A minibinder against a DUF2493 domain-containing protein

The target is a DUF2493 domain-containing protein from Pseudomonadota, and the sequence used here may be a single domain of it.

Target sequence: MPVRIIVCGGRDYADRARVFEVLDKVHALRVIAEVIQGDAPGADSLAKEWAKARGIKHTDCPADLKSLGRRAGPVRNRYMLTLKPDGVVAFSGGRGTLDMCRAAQEAGVPVYRP

The site combines the target's C-terminal loop, G108 to R113, with strand residues V3, I5 and G87. Helices contribute V26 and L29 as well as L98, R102 and Q105, and other loops add M1, R30 and D86. The binder has 84 residues and meets this surface with two helices.

Starting binder: MLSEDEEEERIIKIAEKALAALGLAVFVLKGVRETLEALAASGDEELAEIAEVLLKEVRKQIREGMAKAIEADRRLERIKRRRQ

Predicted starting complex, target first:
Amino acid sequence: MPVRIIVCGGRDYADRARVFEVLDKVHALRVIAEVIQGDAPGADSLAKEWAKARGIKHTDCPADLKSLGRRAGPVRNRYMLTLKPDGVVAFSGGRGTLDMCRAAQEAGVPVYRP
Amino acid sequence: MLSEDEEEERIIKIAEKALAALGLAVFVLKGVRETLEALAASGDEELAEIAEVLLKEVRKQIREGMAKAIEADRRLERIKRRRQ
Repeated sequence: MPVRIIVCGGRDYADRARVFEVLDKVHALRVIAEVIQGDAPGADSLAKEWAKARGIKHTDCPADLKSLGRRAGPVRNRYMLTLKPDGVVAFSGGRGTLDMCRAAQEAGVPVYRP
Repeated sequence: MLSEDEEEERIIKIAEKALAALGLAVFVLKGVRETLEALAASGDEELAEIAEVLLKEVRKQIREGMAKAIEADRRLERIKRRRQ
């Protein structure tokens, strides 16, 4: 059955070919209907590019830095989990990516770190 | 012969690959569960009986796989932090 996935990773993650390879493989295993990402540079942007290139819905969830400051990322990550994703694909990243993975696991959402 | 640091780094990489495989397996098993749930609801009594037997095991494996993935991830992160 079609799935909704969160994609995350570093703001400096730049390996477009790797993102496309991984998401194509995940898509072949379970049909992806929607890509949810944080609208940051790096992995988020590359996942959005993938969704556009494959004709797959994307949902942007930017962090509200103006209102929330350093709490914006963690709050946005937990918001993305309220959208009831079926999994997280986490490319290499820093503390924000770690927070996303931990929150997902605590919510019972499987995490794949390619 | 690898140094102590090089051997530990090799072990960490192997553990990361195993953890990635476990996460992917749970993801796939959740899809299998959905298919079995549809089969159990199909109206075919014999197929529903088979589906319910398999669902018990698949649900167990999802639960255990998630728990193991969480524990392994936490332990691996502690090891990686100590090396920094």

All structures and outcomes here are computed rather than measured, so real binding may differ. Each trial makes one or more swaps in the current lead, the best binder up to that point.

Trial 1. M66D/D73A makes predicted binding weaker. In the starting binder's second helix, M66 rests on target G108, V109 and P110, and D73 forms a salt bridge with target R113. The variant cannot be placed reliably, so its contacts are unknown. A charge against a nonpolar loop and the removal of an ion pair could each be costly.

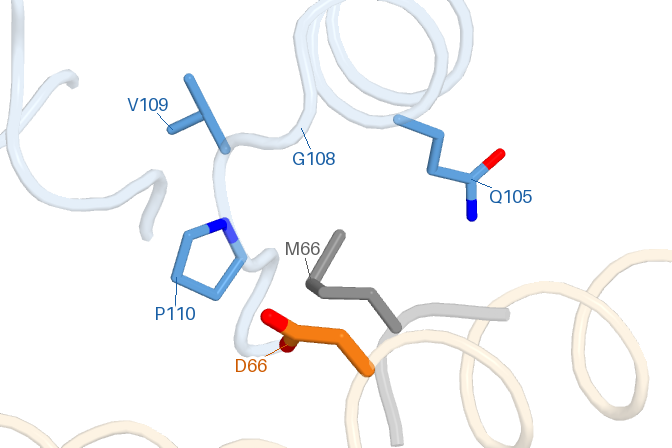
M66D beside target Q105, G108, V109 and P110, with the old side chain gray, the new one orange and target residues blue. In every panel, a dashed line is a polar contact in that particular model; the text follows the consensus of the predictions, so the two can differ.

Trial 2. With E77K/R81Q, the modelled interface deteriorates. Binder E77 lies against target L98, while binder R81 sits near the like charge of target R102. Glutamine should ease that repulsion, but lysine adds a positive charge one turn away and may recreate it. No dependable pose is available to check this.

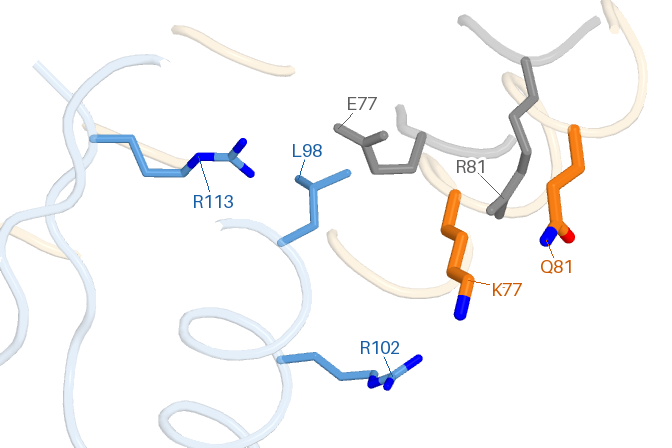
E77K/R81Q with target L98, R102 and R113.

Trial 3. G31S/A69I weakens predicted binding. Binder G31, in the first helix, only grazes target R30, and binder A69 does the same with target Q105. Larger side chains may crowd the approach of the helices, although the variant's placement is uncertain and neither swap is tested alone.

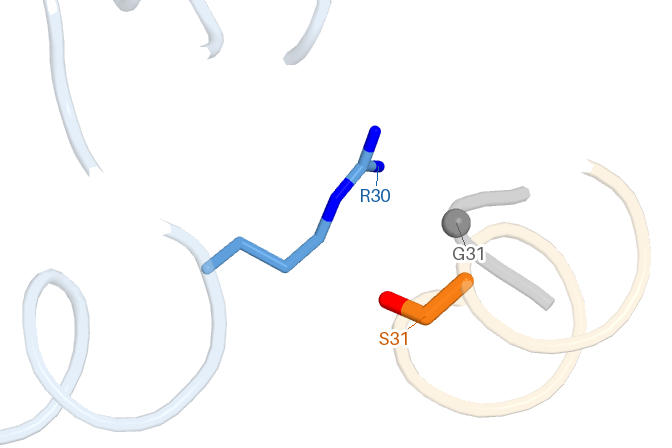
G31S near target R30, with the variant laid onto the earlier design's pose.

Trial 4. M66V/E77P also gives weaker predicted binding, leaving the starting binder as the current lead. No convincing complex emerges. Valine probably lacks methionine's reach across target G108 to P110. Proline replaces the glutamate that touches target L98 and, having no backbone NH to donate, may disturb the second helix.

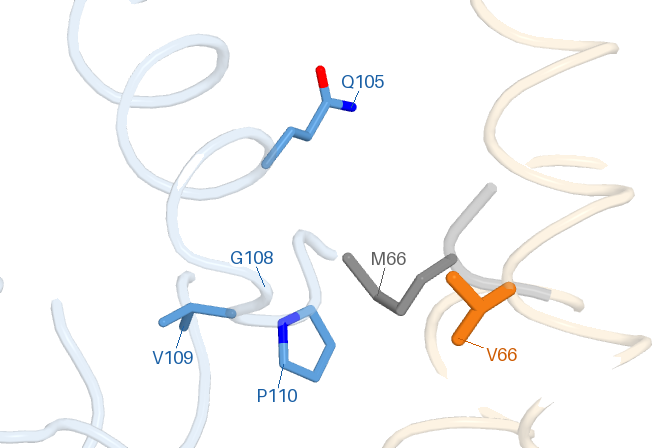
M66V with target Q105, G108, V109 and P110.

Trial 5. R63E makes predicted binding much stronger and is carried forward. Neither arginine nor glutamate at this second-helix position holds a steady contact with the target, so direct contacts do not explain the gain. Longer-range electrostatics may contribute, since the target has more basic than acidic residues.

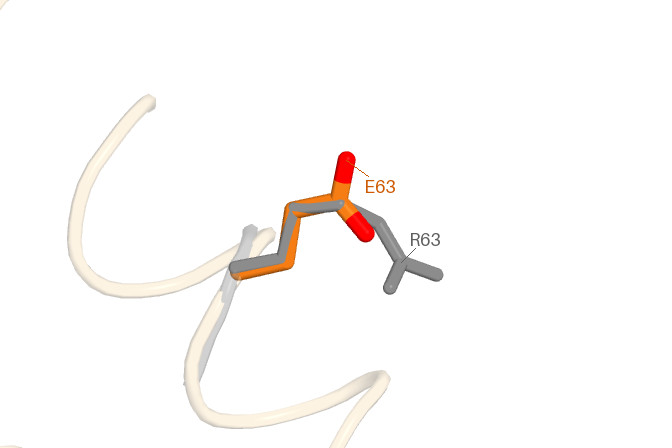
R63E, with no target residue close enough to draw.

Trial 6. After M66I, the modelled interface deteriorates sharply. In the current lead, M66 spans target Q105, G108, V109 and P110, whereas isoleucine reaches only G108. Binder L24, on the other helix, also loses its contact with target L29. Both side chains are hydrophobic, so this single swap suggests that methionine's length and flexibility suit the loop better than a shorter, branched shape.

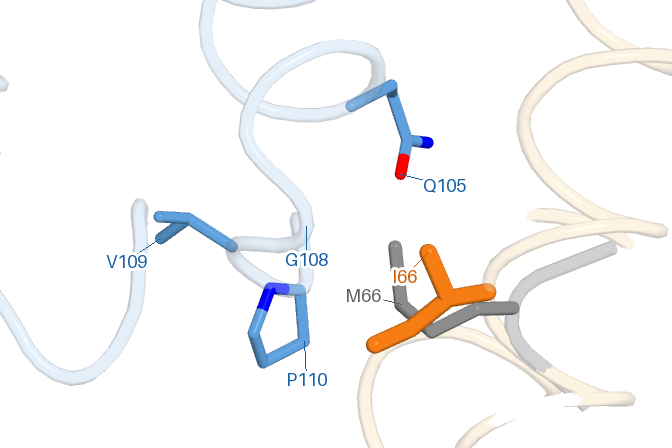
M66I with target Q105, G108, V109 and P110.

Trial 7. G23Q/A48V leaves predicted binding about the same and is not kept. Binder G23, in the first helix, only brushes target P110 and V111. Glutamine lies against target V111 and Y112 and hydrogen bonds to the R113 backbone, while binder D73 gains a salt bridge with target R102. Losses may offset these gains: binder V26 leaves target P110, and binder F27 leaves target V3 and D86. Binder position 48 has no lasting target contact before or after.

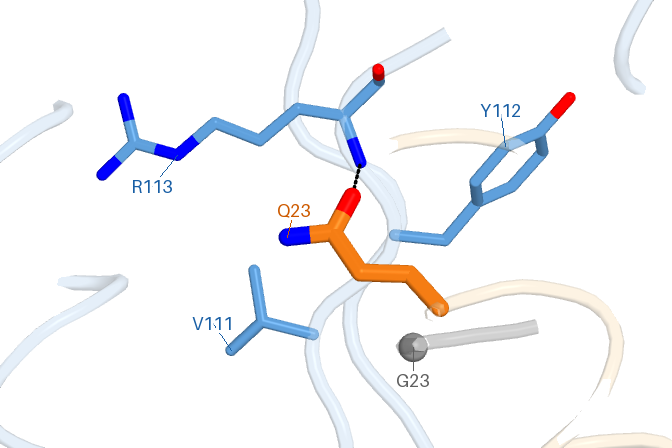
G23Q with target V111, Y112 and R113.

Trial 8. V26N/F27T makes predicted binding far weaker, with no reliable pose. Binder V26 touches target P110. Its neighbour F27 nestles among target V3, I5, V26, R30, D86, G87 and P110, and makes a backbone hydrogen bond to R30. Two small polar residues probably strip much of the nonpolar surface from the middle of the first helix.

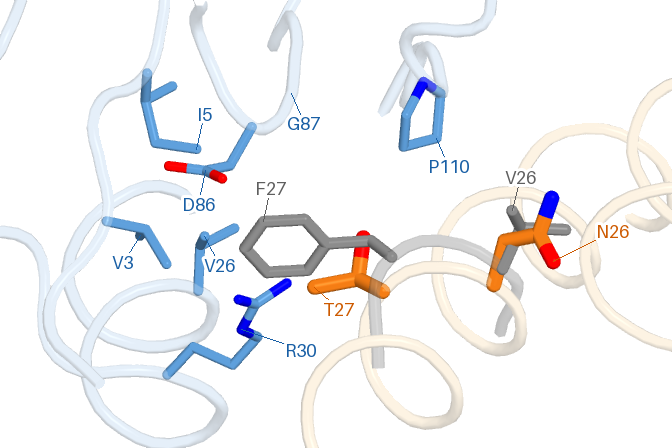
V26N/F27T laid onto the earlier design's pose, with target V3, I5, V26, R30, D86, G87 and P110.

Trial 9. M66E causes a large deterioration in the modelled interface, and the binder finds no settled position. Glutamate is nearly as long as methionine, but it would bring a carboxylate to target Q105, G108, V109 and P110, none of which offers a positive charge. Length alone therefore seems insufficient, and nonpolar character appears to matter too.

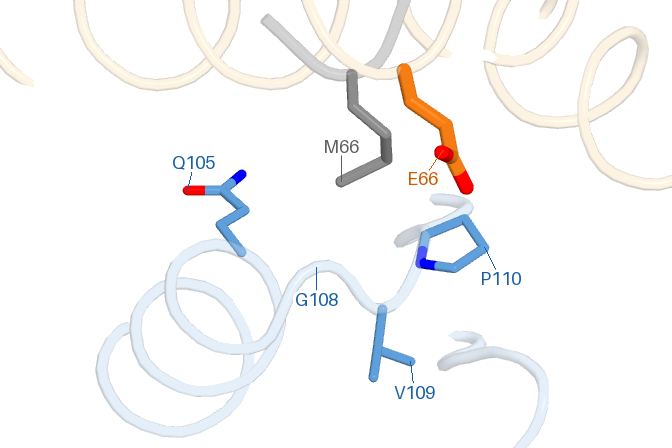
M66E with target Q105, G108, V109 and P110.

Trial 10. With L24F/I70P, predicted binding is much weaker. Binder L24 fits against target L29 and Y112, and binder I70 against target Q105, but the new contacts cannot be assigned. The ring may be too bulky for leucine's place, or proline may distort the second helix where it meets the target.

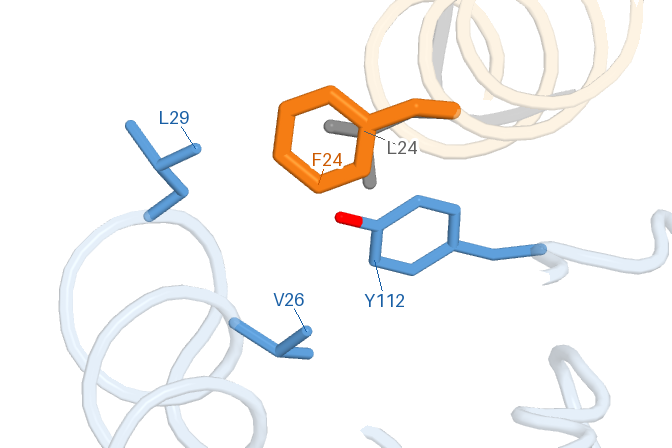
L24F with target V26, L29 and Y112.

Trial 11. F27L/G31Y greatly weakens predicted binding and leaves the complex uncertain. Leucine stays hydrophobic but offers less surface than binder F27 to the patch around target V3, I5 and P110. Tyrosine puts a large ring where glycine skims target R30. Either lost packing or crowding could account for the result.

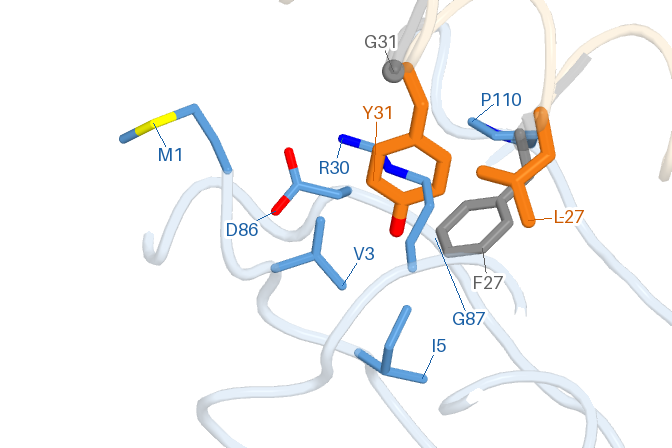
F27L/G31Y laid onto the earlier design's pose, with target M1, V3, I5, R30, D86, G87 and P110.

Trial 12. K17E/G23Q improves the modelled interface, and both swaps join R63E in the current lead. Where glycine hardly reaches the target, Q23 hydrogen bonds to the backbones of target V111 and R113 and lies against V111 and Y112. Its amide, both donor and acceptor, suits an exposed loop backbone. Binder V26 and F27 give up the same contacts as in trial 7. Binder position 17 has no steady target contact with either residue. The contrast with trial 7 suggests a benefit from its charge reversal, or from omitting A48V, but no swap is isolated.

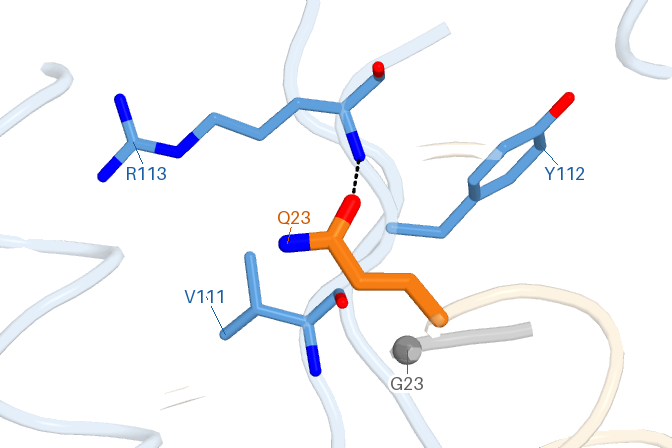
G23Q beside target V111, Y112 and R113.

Trial 13. F27M/I70V leads to far weaker predicted binding. Methionine keeps the backbone hydrogen bond to target R30, but lies on target P110 and Y112 instead of the ring's partners, target V26 and R30. Valine, like isoleucine, touches target Q105. The shifted packing points toward loss of the ring, though the smaller residue at 70 may share the cost.

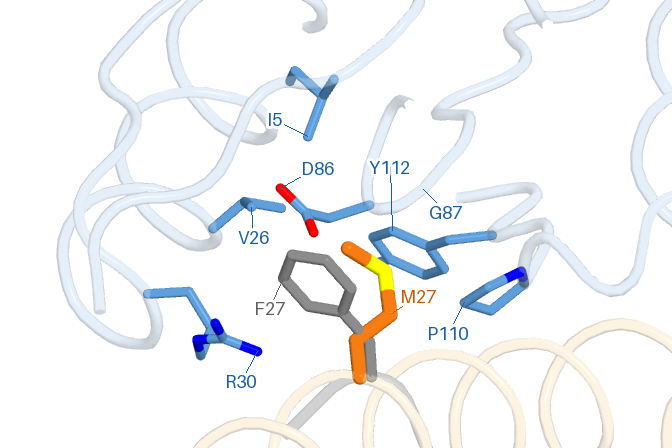
F27M with target I5, V26, R30, D86, G87, P110 and Y112.

Trial 14. R33E/A48V leaves the modelled interface essentially unchanged, and the current lead stands. Neither binder position engages the target consistently, before or after. R33E is chemically the same swap as R63E, which suggests that any benefit of negative charge depends on where it sits.

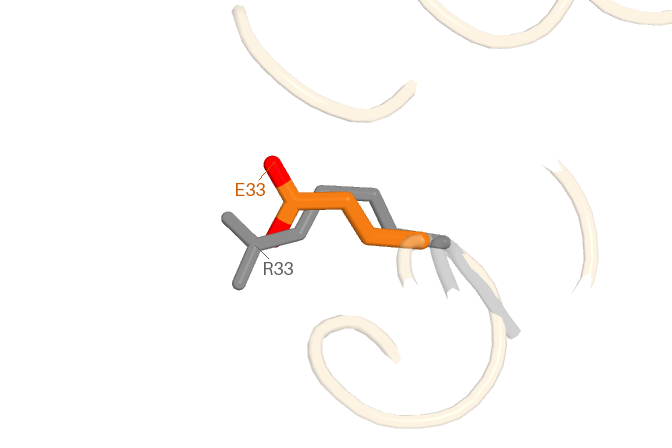
R33E, with no target residue near enough to show.

Trial 15. With E34D/I70L, the modelled interface deteriorates greatly. Binder E34 forms a salt bridge with target R30 and touches target M1, close to the like charge of target D86. The shorter aspartate keeps the bridge and avoids D86 but loses M1. Leucine at 70 still meets target Q105. The lost reach at 34 or the altered shape at 70 may be responsible.

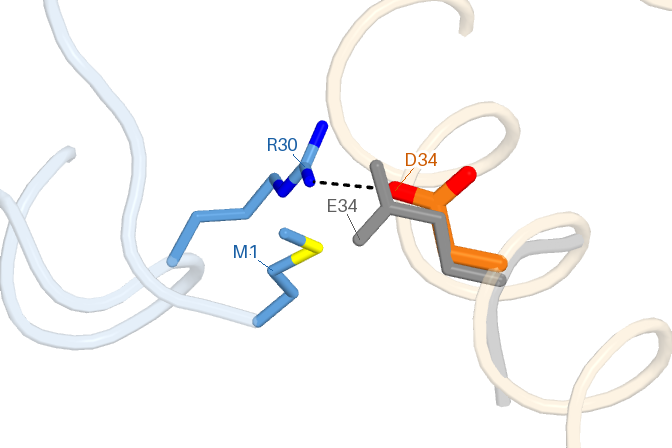
E34D with target M1 and R30.

Trial 16. A20M/K30F makes predicted binding much weaker. In the first helix, binder A20 sits against target Y112 and binder K30 lies along target P110. The variant has no trustworthy pose, but methionine may overfill alanine's space, and a rigid ring may follow the loop less well than flexible lysine.

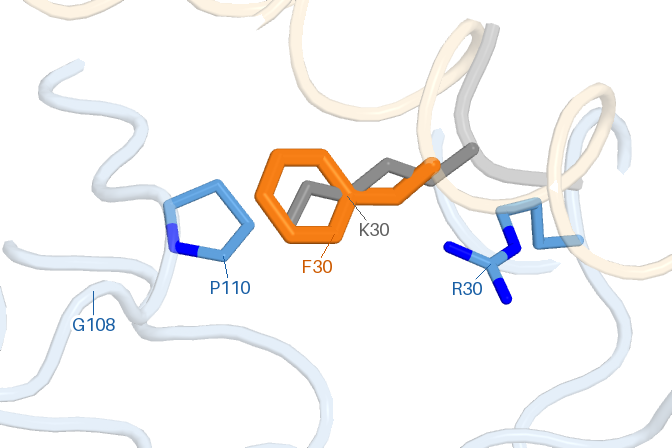
K30F with target R30, G108 and P110.

The best design overall comes from trial 12 and carries K17E/G23Q/R63E. Its predicted binding is far stronger than that of the starting binder, and its interface is modelled with confidence.

Final binder: MLSEDEEEERIIKIAEEALAALQLAVFVLKGVRETLEALAASGDEELAEIAEVLLKEVRKQIEEGMAKAIEADRRLERIKRRRQ

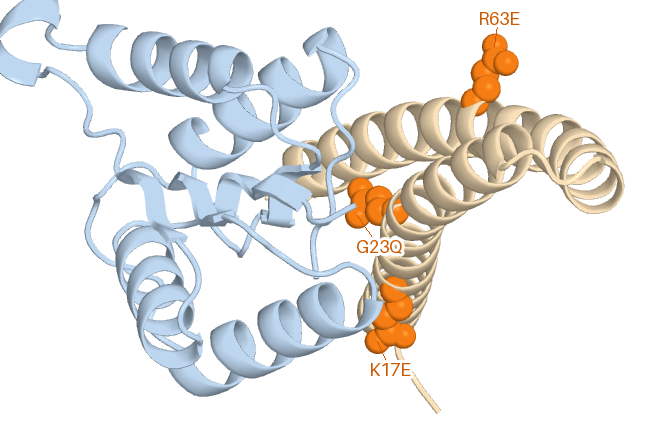
The final complex, with the target pale blue, the binder pale orange and side chains that differ from the start as orange spheres.

The predictions favor a binder that covers the target's C-terminal loop and the neighbouring nonpolar surface with closely fitted side chains. The clearest case is binder position 66, where long, flexible, nonpolar methionine outperforms both isoleucine and glutamate. An aromatic F27 against target V26 and R30 also appears important, although it is only ever replaced alongside another swap. Similar paired evidence supports keeping the binder's small A20 and G31, aliphatic L24 and I70, and flexible K30.

Around this core, the favored model uses binder Q23 to hydrogen bond with the loop backbone, E34 to pair with target R30, and D73 to pair with target R102 and R113. Away from direct contact, the predictions favor glutamate at binder position 63 and possibly at 17. They argue against charge or branching at 66 and, less directly, against losing the ring at 27, adding bulk at 20, 24, 30 or 31, shortening E34, or putting proline in the second helix.